# Mutating a nanobody against a RelE/ParE family toxin

The target is a type II toxin-antitoxin system RelE/ParE family toxin from an unclassified Bifidobacterium.

Target sequence: MKAKNRSGSYKVEILPSALRDVEQIVTYIAKSLENRSAALRYADNFYTTFEDLAQLPYSRPLYGAPGTLIHEYRRESVGNYEIFYWIEEAPRQVTVARVIYARRDISKQLK

Starting nanobody, numbered sequentially along the chain: QVQLQESGGGLVQAGGSLRLSCAASGNISHFFRMGWYRQAPGKEREFVAAILLFGLTDYADSVKGRFTISRDNAKNTVYLQMNSLKPEDTAVYYCASGKRSYWGQGTQVTVSS

Predicted structure:
């Protein structure tokens, strides 16, 4: 149970690693799968999800056991992919670290 | 907080061209998807074009082949090159970022016969 309302506008920072992940996914769908419409839909869905995290970042489940990772990651799904991020309350910032295909060995993708 | 500033609007004869610019400041997440919308008097604001950070673009059917959206990430600026303009293109053009949560003040484009 949360002690206070943690909703409202957070700053969303997308790390270079997450930007590279999204670029690779969108490019793969658009070019390798030759499906431009799906690539646009995935791009829009990732973008919408990043914006939604600015509003209710604590509403998503934690990932991993406490103390096993450098950051307290939370996860959010977009189709076959999961977005991993953490929250820093003092600066009211959400940092998006990775976007990873679900059912991969995620522990090797996060630090 | 994103700040968006449009420029480049004006009066032009049908068949002419204009290039709109949108200078942006703020968090990089807001520049992931940038777009242009327009609103003619008495009409709803409508989608014109969008561009993703990685260069993938989308256009309304009414402007395909005539308008080109582009971006310069080093300058945090998005452009709309409008060619073969028609009187029907007359509107206030708005730059937008995010889920259309951030808008510029708009720039008037008027196309005369």
């Amino acid at each position: 149970m949360k002690a206070k309302n943690r909703s409202g506008s957070y700053k969303v920072e997308i790390l270079p690693s997450a930007l590279r992940d999204v670029e690779q996914i969108v490019t793969y769908i658009a070019k390798s799968l030759e499906n431009r419409s799906a690539a646009l839909r995935y791009a829009d869905n990732f973008y919408t999800t990043f914006e939604d995290l600015a509003q209710l970042p604590y509403s998503r489940p934690l990932y991993g056991a406490p103390g096993t990772l450098i950051h307290e990651y939370r996860r959010e799904s977009v189709g076959n992919y999961e977005i991993f991020y953490w929250i820093e309350e003092a600066p009211r910032q959400v940092t998006v670290a990775r976007v990873i295909y679900a059912r991969r060995d995620i522990s090797k993708q996060l630090k | 907080q994103v700040q968006l500033q449009e420029s480049g609007g004006g009066l032009v004869q049908a068949g002419g061209s204009l290039r709109l610019s949108c200078a942006a400041s703020g968090n990089i997440s807001h520049f992931f998807r940038m777009g242009w919308y327009r609103q003619a008097p008495g009409k709803e604001r409508e989608f014109v074009a969008a561009i993703l950070l990685f260069g993938l673009t989308d256009y309304a059917d009414s402007v395909k082949g005539r308008f080109t959206i582009s971006r310069d990430n080093a300058k945090n600026t998005v452009y709309l090159q409008m060619n073969s303009l028609k009187p029907e293109d007359t509107a206030v053009y708005y730059c937008a970022s995010g889920k259309r949560s951030y808008w510029g003040q708009g720039t008037q484009v008027t196309v005369s016969s």

All structures are computed, and every statement about binding is a prediction from a modelled interface rather than a measurement.

## Round 1: Phe54 to Tyr, Asp58 to Thr

In the binder's CDR2, Phe54 rests on target Val22 and Glu23, while Asp58 grazes target Arg36. Relative to the incumbent, here the starting design, the double mutant is predicted to bind worse and is dropped. No reliable pose emerges. A hydroxyl may be unwelcome in this helix contact, but either mutation could be responsible.

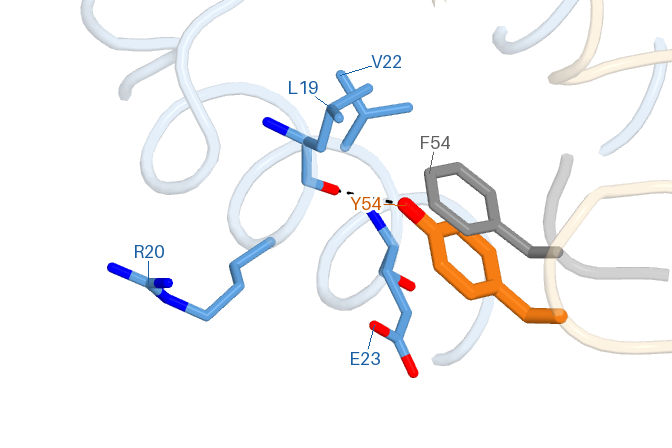
Phe54 to Tyr near target Val22 and Glu23, with the old side chain gray, the new one orange and target residues blue. In every panel, a dashed line is a polar contact in that particular model; some don't hold up in repeat predictions, and the text doesn't count them.

## Round 2: Asn27 to Arg

Asn27, in CDR1, has no persistent contact with the target. The Arg variant is predicted to leave the binder about as able to bind, and is not kept. Arg27 lies near the like charge of target Lys11, while binder Phe32 gains contact with target Leu19. Neither appears to matter much on balance.

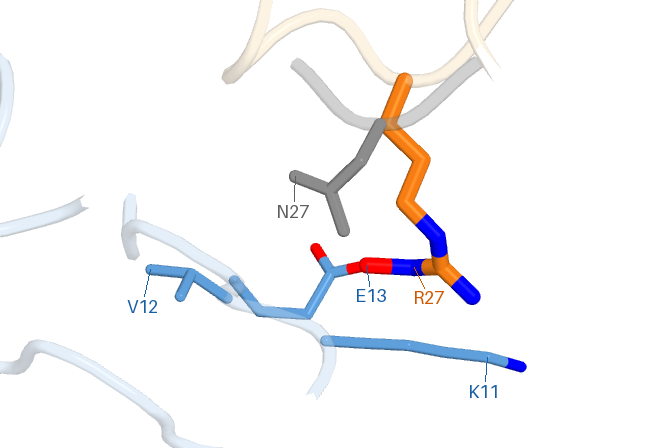
Asn27 to Arg beside target Lys11, Val12 and Glu13.

## Round 3: Phe54 to Arg, Lys99 to Tyr

Phe54 covers target Val22 and Glu23, and Lys99 in CDR3 brushes target Thr48. With both mutations, predicted binding drops sharply, so the incumbent stands. The variant cannot be placed confidently. Arginine may be a poor partner for the valine despite the nearby glutamate, though Tyr99 could also contribute.

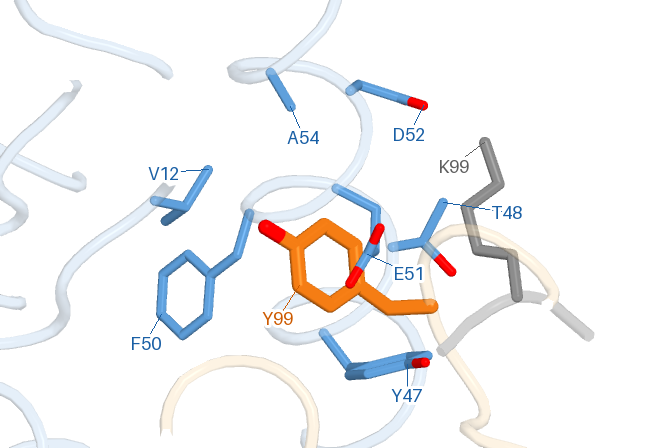
Lys99 to Tyr, overlaid on the earlier design's pose, near target Tyr47, Thr48 and Glu51.

## Round 4: Arg33 to Lys, Phe54 to Asp, Thr57 to Ile, Lys99 to Glu

Arg33 in CDR1 forms a salt bridge with target Asp44, and Thr57 in CDR2 has a backbone hydrogen bond to target Arg36. Phe54 and Lys99 touch the target as before. Binding is expected to decrease greatly, and the set is discarded. There is no dependable pose to inspect. New carboxylates facing acidic helices are plausible causes, but no mutation is isolated.

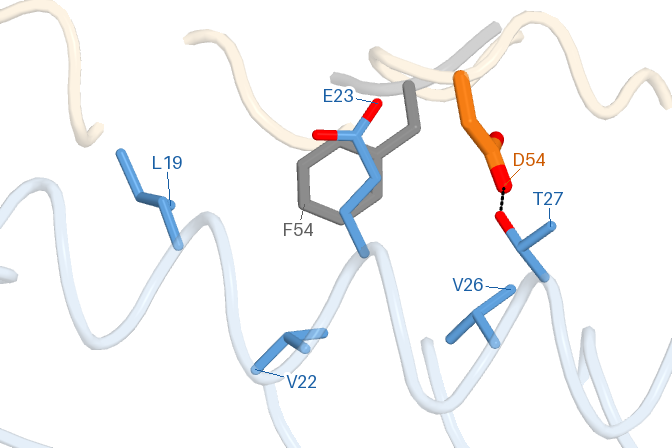
Phe54 to Asp near target Val22, Glu23 and Val26.

## Round 5: Leu52 to Tyr

Leu52, in CDR2, sits against target Ala43. The mutant is probably indistinguishable from the incumbent in predicted binding, and Leu stays. Tyr52 retains that contact and hydrogen-bonds to target Asp44. Binder Asn27 also reaches target Lys11, and Phe32 reaches target Leu19 and Phe50. The site apparently tolerates a larger uncharged residue without rewarding it.

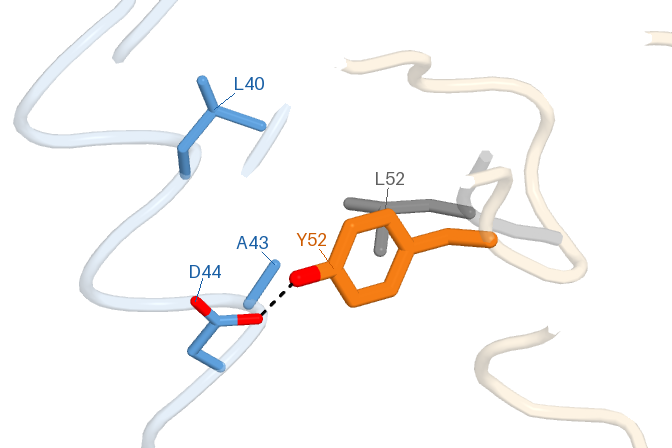
Leu52 to Tyr beside target Leu40, Ala43 and Asp44.

## Round 6: His30 to Asp, Leu53 to Ile

His30 in CDR1 lightly touches target Glu51, as Leu53 in CDR2 does target Leu19. The pair is predicted to bind about as well as the incumbent and is not retained. Asp30 puts a negative charge near Glu51, Ile53 has no lasting contact, and binder Phe32 picks up Leu19. Both positions seem peripheral in this design.

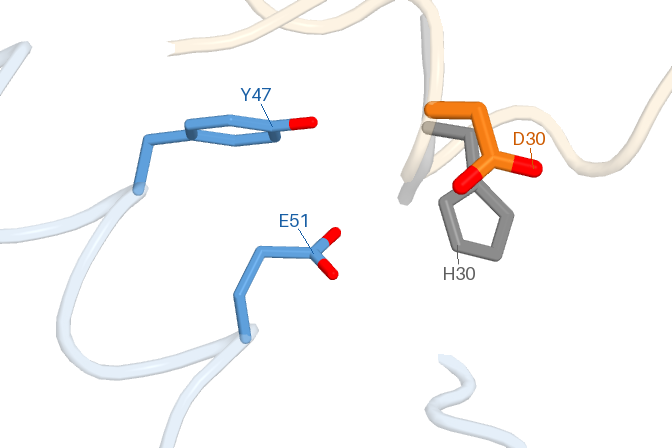
His30 to Asp near target Tyr47 and Glu51.

## Round 7: Ser29 to Ala, Asp58 to Val

Ser29 in CDR1 skims target Tyr47 and Glu51, and Asp58 skims target Arg36. The variant is modelled as about equally able to bind, leaving the incumbent in place. Ala29 makes no stable contact. Val58 and binder Arg33 meet target Leu40 as binder Leu56 leaves it, and Phe32 gains target Leu19. Packing seems mostly to be redistributed.

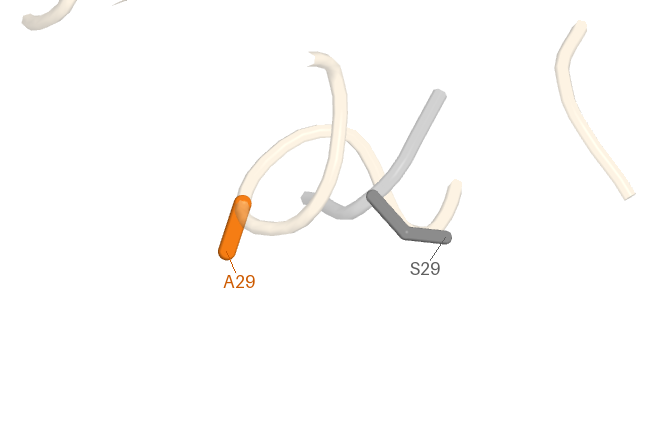
Ser29 to Ala, with the old binder overlaid on the new pose and no target residue close enough to draw.

## Round 8: Ser29 to Ala, Lys99 to Gln

Ser29 is at the fringe of target Tyr47 and Glu51, and Lys99 at the fringe of target Thr48. With these mutations, predicted binding stays put, and neither is kept. Ala29 now touches target Ile14 and makes a backbone hydrogen bond to Tyr47, while Gln99 lies against Tyr47 and Thr48. These contacts may bury too little nonpolar surface to help.

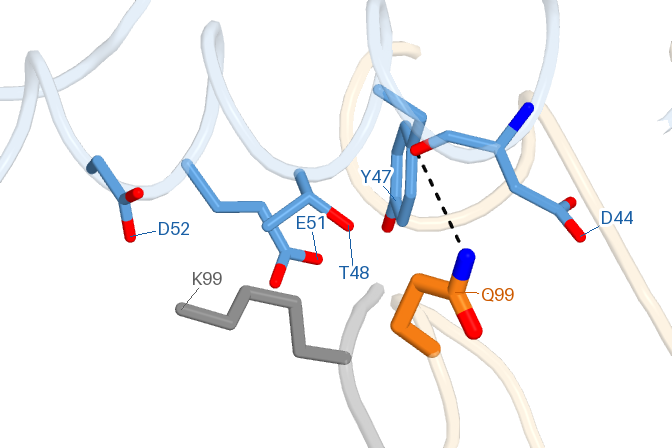
Lys99 to Gln near target Asp44, Tyr47 and Thr48.

## Round 9: Phe32 to Glu, Leu53 to Phe, Phe54 to Lys, Gly98 to Gln

Phe32 in CDR1 nestles against target Val22, Ala43 and Tyr47, and Phe54 against Val22 and Glu23. Leu53 grazes target Leu19, and Gly98 in CDR3 grazes Tyr47. Binding is expected to decrease, and the variant is rejected. Its pose is uncertain. Replacing both aromatic rings with charges plausibly strips away hydrophobic packing, although the individual effects are unknown.

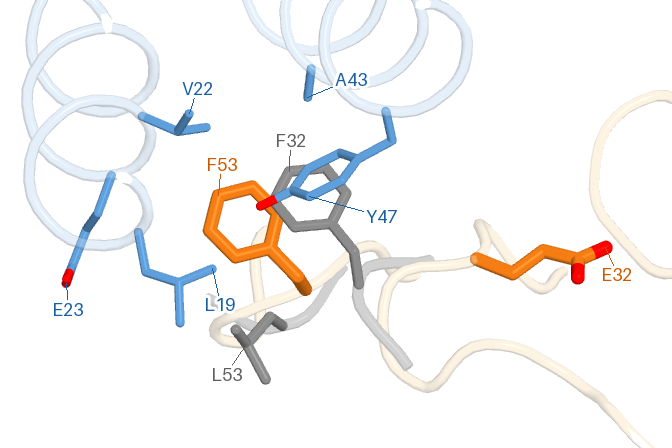
Leu53 to Phe and Phe32 to Glu near target Leu19, Val22, Ala43 and Tyr47.

## Round 10: Leu56 to Trp

Leu56, in CDR2, contacts target Arg36 and Leu40. Predicted binding is about level with the incumbent, which remains. The pose shifts, with Trp56 covering target Glu23, Val26, Ala30 and Leu40 and hydrogen-bonding to target Thr27. Binder Arg33 meets Leu40, binder Phe47 meets Arg36, and Asp58 forms a salt bridge with target Lys31, but Thr57 loses its backbone bond to Arg36. The rearrangement may offset what the indole gains.

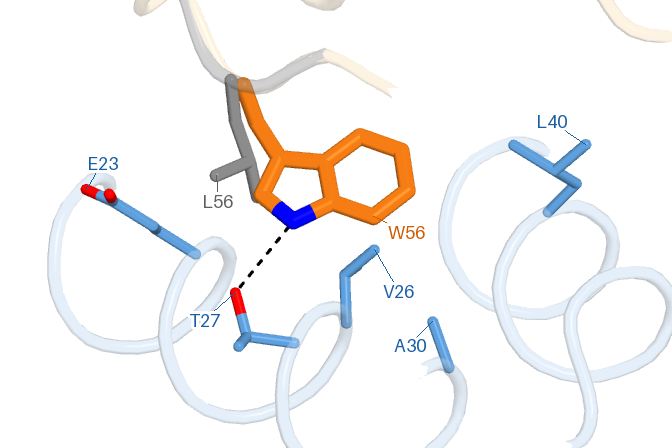
Leu56 to Trp, with the old binder overlaid on the new pose, near target Glu23, Val26, Thr27, Ala30 and Leu40.

## Round 11: Ser29 to Phe, Ser101 to Lys

Ser29 only brushes target Tyr47 and Glu51, and Ser101 in CDR3 has no regular partner. The double mutant is predicted to bind better and becomes the incumbent. Phe29 fills a largely nonpolar patch between strand and helix, formed by target Val12, Ile14, Tyr47, Phe50 and Glu51. Lys101 makes a salt bridge with Glu51. Binder Phe32 trades target Val22 for Leu19 and Phe50, and Lys99 settles on Tyr47. Both the buried ring and the charge pair could account for the gain.

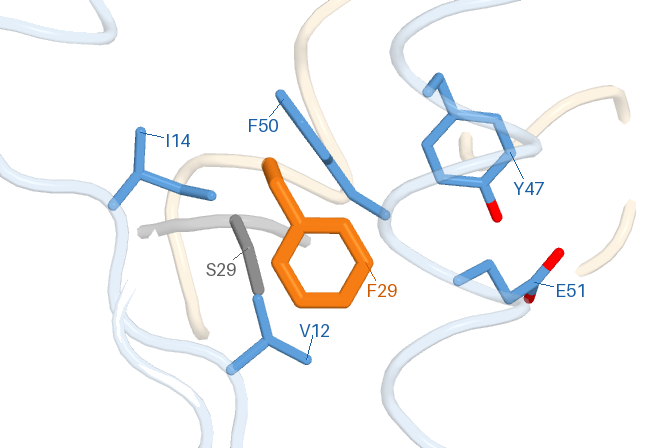
Ser29 to Phe among target Val12, Ile14, Tyr47, Phe50 and Glu51.

## Round 12: Phe29 to Tyr, Lys99 to Leu

Phe29 occupies the patch around target Ile14 and Phe50, while Lys99 lies on target Asp44 and Tyr47. This variant is predicted to leave the binder better able to bind, and both mutations carry forward. Tyr29 keeps the ring's contacts and adds a hydrogen bond to target Glu51, and binder His30 gains one to Tyr47. Leu99 keeps the lysine's partners and may be cheaper to bury against the aromatic ring. The contributions cannot be separated.

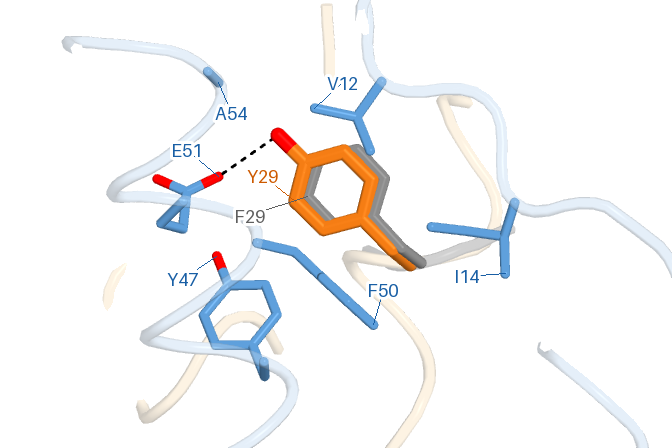
Phe29 to Tyr among target Val12, Ile14, Tyr47, Phe50 and Glu51.

## Round 13: Arg33 to Lys

Arg33 pairs with target Asp44. With lysine in its place, predicted binding goes up, giving a new incumbent. The salt bridge persists, so the contacts do not explain the gain, though the smaller charged group may fit more easily. This result suggests that Lys33 was not the problem in round 4, albeit in a different background.

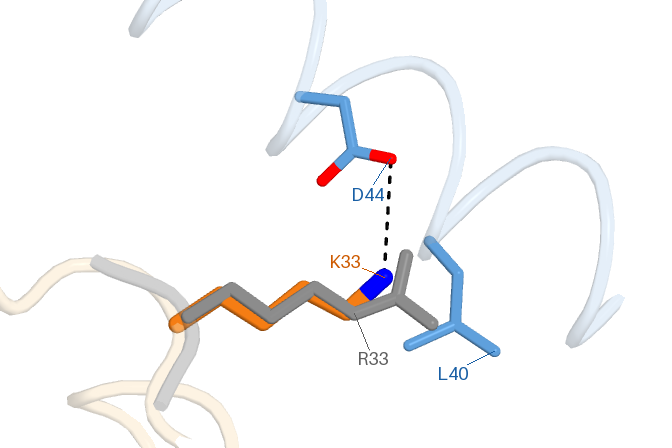
Arg33 to Lys beside target Leu40 and Asp44.

## Round 14: Tyr29 to Thr, Thr57 to Pro, Asp58 to Ile, Leu99 to Ile

Tyr29 fills its patch and bonds to target Glu51, and Thr57 holds target Arg36 through a backbone hydrogen bond. Asp58 now rests on target Leu40, and Leu99 on target Asp44 and Tyr47. Binding is expected to fall far below the incumbent's, and the set is dropped.

Thr29 makes a backbone bond to Tyr47 but no longer reaches target Phe50 or Glu51. Pro57 loses the bond to Arg36, and Ile99 loses Tyr47. Binder Asn27, Leu52 and Leu56 also give up contacts. These losses presumably outweigh new contacts by Ile58, His30 and Phe32, with no single cause established.

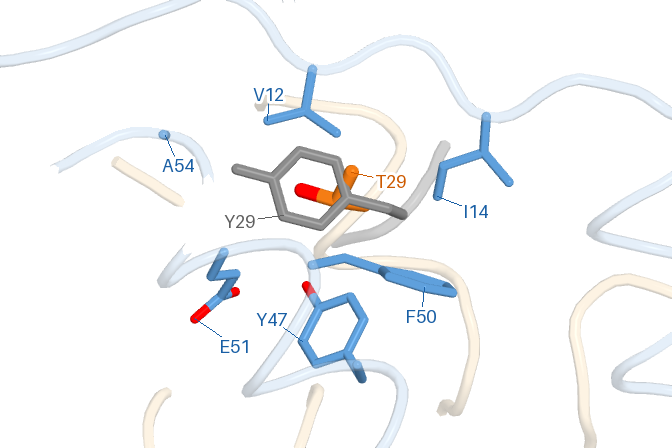
Tyr29 to Thr among target Val12, Ile14, Tyr47, Phe50 and Glu51.

## Round 15: Ile28 to Ser, Tyr29 to Phe, Leu53 to Ile, Leu56 to Phe

Ile28 in CDR1 has no consistent contact, Tyr29 sits in its patch bonded to target Glu51, and Leu53 grazes target Leu19. Leu56 touches target Ala30, Arg36 and Leu40. The variant is predicted to bind more tightly and takes over as incumbent.

Phe56 extends the leucine's contacts to target Val26, which binder Phe54 also reaches. Phe29 keeps its packing without the hydrogen bond, while Ser28 and Ile53 remain marginal. Binder Phe32 gains target Ala43 and Tyr47 but leaves Phe50. Asn27 loses a bond to the target Val12 backbone, and His30 loses packing on Tyr47. Fuller coverage of Val26 is a plausible, though not isolated, source of the gain.

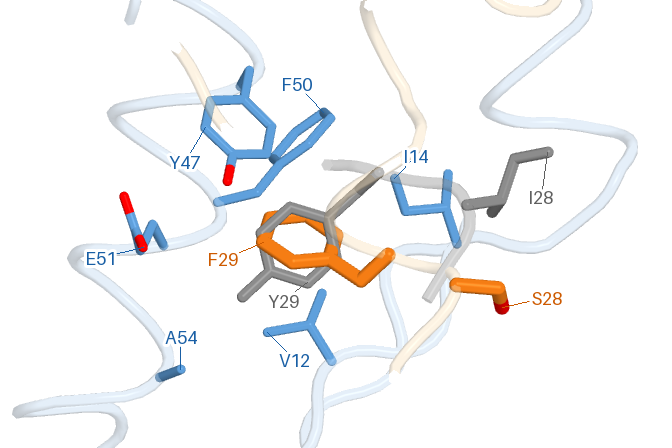
Tyr29 to Phe and Ile28 to Ser near target Val12, Ile14, Tyr47, Phe50 and Glu51.

## Round 16: Leu52 to Arg

Leu52 lies against target Ala43. The mutant is predicted to bind far worse than the incumbent and is rejected. Arg52 moves to target Leu40 and forms a salt bridge with Asp44, while binder Asp58 swaps Leu40 for a salt bridge with target Arg36. Both position 52 and binder Phe32 lose Ala43. Since Tyr kept that contact and was tolerated, the cost probably comes from lost packing and a charge crowded into a nonpolar site.

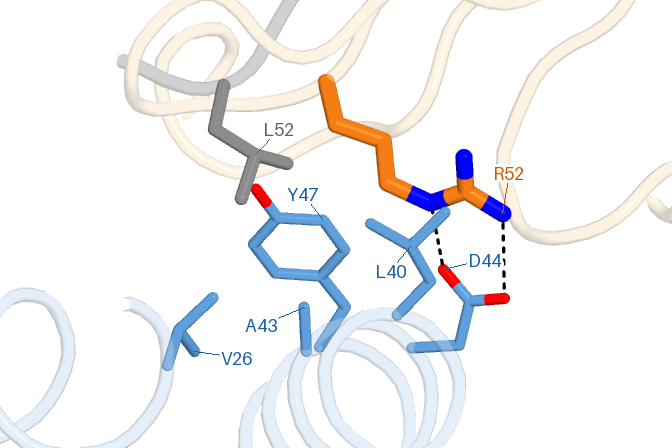
Leu52 to Arg near target Leu40, Ala43 and Asp44.

## Round 17: Phe29 to Val, His30 to Asp

Phe29 spans the patch from target Val12 to Glu51, and His30 hydrogen-bonds to target Tyr47. The variant is modelled as less able to bind, and is not kept. Val29 retains only Val12 and Tyr47, while Asp30 preserves the hydrogen bond but sits near the like charge of Glu51. Asp30 was tolerated in round 6, so the missing ring is the likelier cause, though repulsion may matter more in this background.

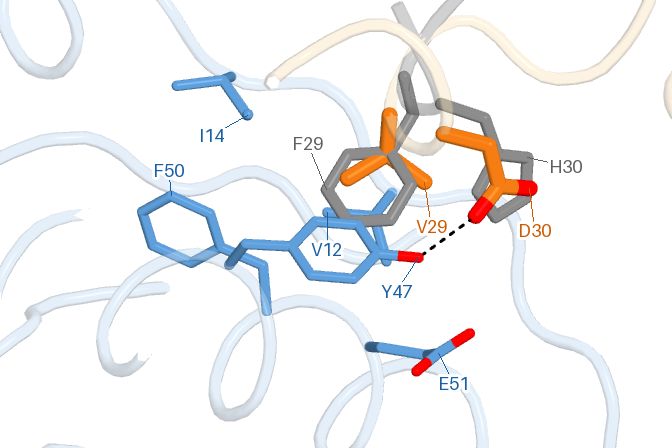
Phe29 to Val and His30 to Asp near target Val12, Ile14, Tyr47, Phe50 and Glu51.

## Round 18: Phe32 to Ile

Phe32 bridges target Leu19, Ala43 and Tyr47. With isoleucine here, predicted binding goes down steeply, so Phe stays. Ile32 touches only target Phe50, and binder Phe56 slips off target Val26. Hydrophobicity alone seems insufficient, probably because the shorter, branched side chain cannot span the two helices.

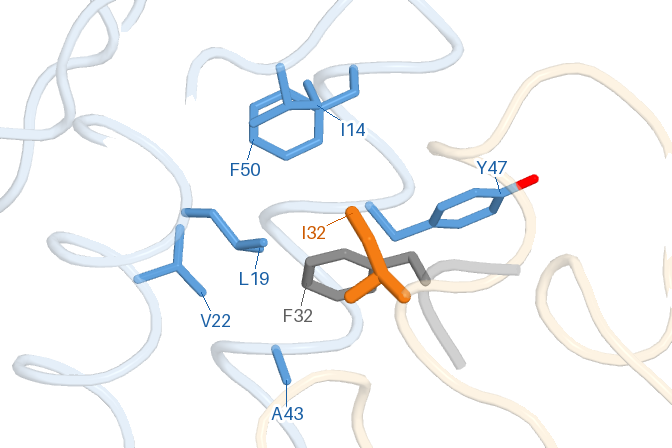
Phe32 to Ile among target Leu19, Ala43, Tyr47 and Phe50.

## The final design

The best design is the round 15 variant: QVQLQESGGGLVQAGGSLRLSCAASGNSFHFFKMGWYRQAPGKEREFVAAILIFGFTDYADSVKGRFTISRDNAKNTVYLQMNSLKPEDTAVYYCASGLRKYWGQGTQVTVSS

It differs from the start by Ile28 to Ser, Ser29 to Phe, Arg33 to Lys, Leu53 to Ile, Leu56 to Phe, Lys99 to Leu and Ser101 to Lys. It is predicted to bind far better, with a confidently modelled interface.

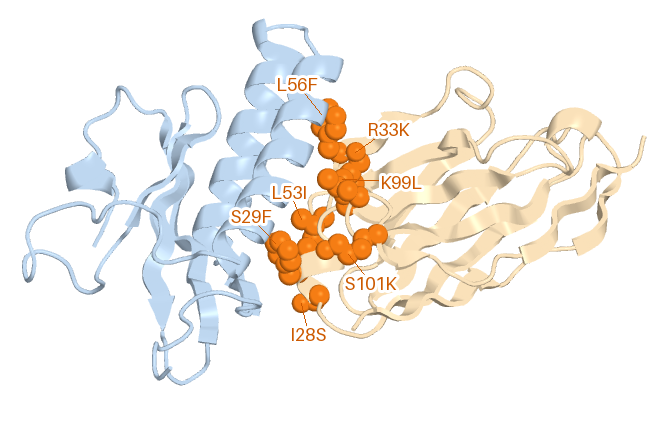
The final complex, with the target pale blue, the binder pale orange and side chains that differ from the start as orange spheres.

## What the target wants

The predictions favor aromatic coverage of the target's nonpolar surface. Binder position 29 suits Phe or Tyr against target Val12, Ile14, Tyr47 and Phe50, and Phe32 links target Leu19, Ala43 and Tyr47. Phe54 and Phe56 cover the surface running from target Val22 through Val26 to Leu40. Every replacement of Phe54 fares worse, though always alongside other mutations.

Around these rings, the models favor an uncharged residue at binder position 52 on target Ala43, and Leu99 on target Tyr47. Lys33 and Lys101 complement target Asp44 and Glu51, with only Lys33 tested alone. The preferred design also keeps hydrogen bonds from His30 to target Tyr47 and from Thr57, through the backbone, to target Arg36.

The predictions argue against shrinking the rings at positions 29 and 32, placing charges at 32, 52 or 54, and giving up nonpolar packing to gain a salt bridge.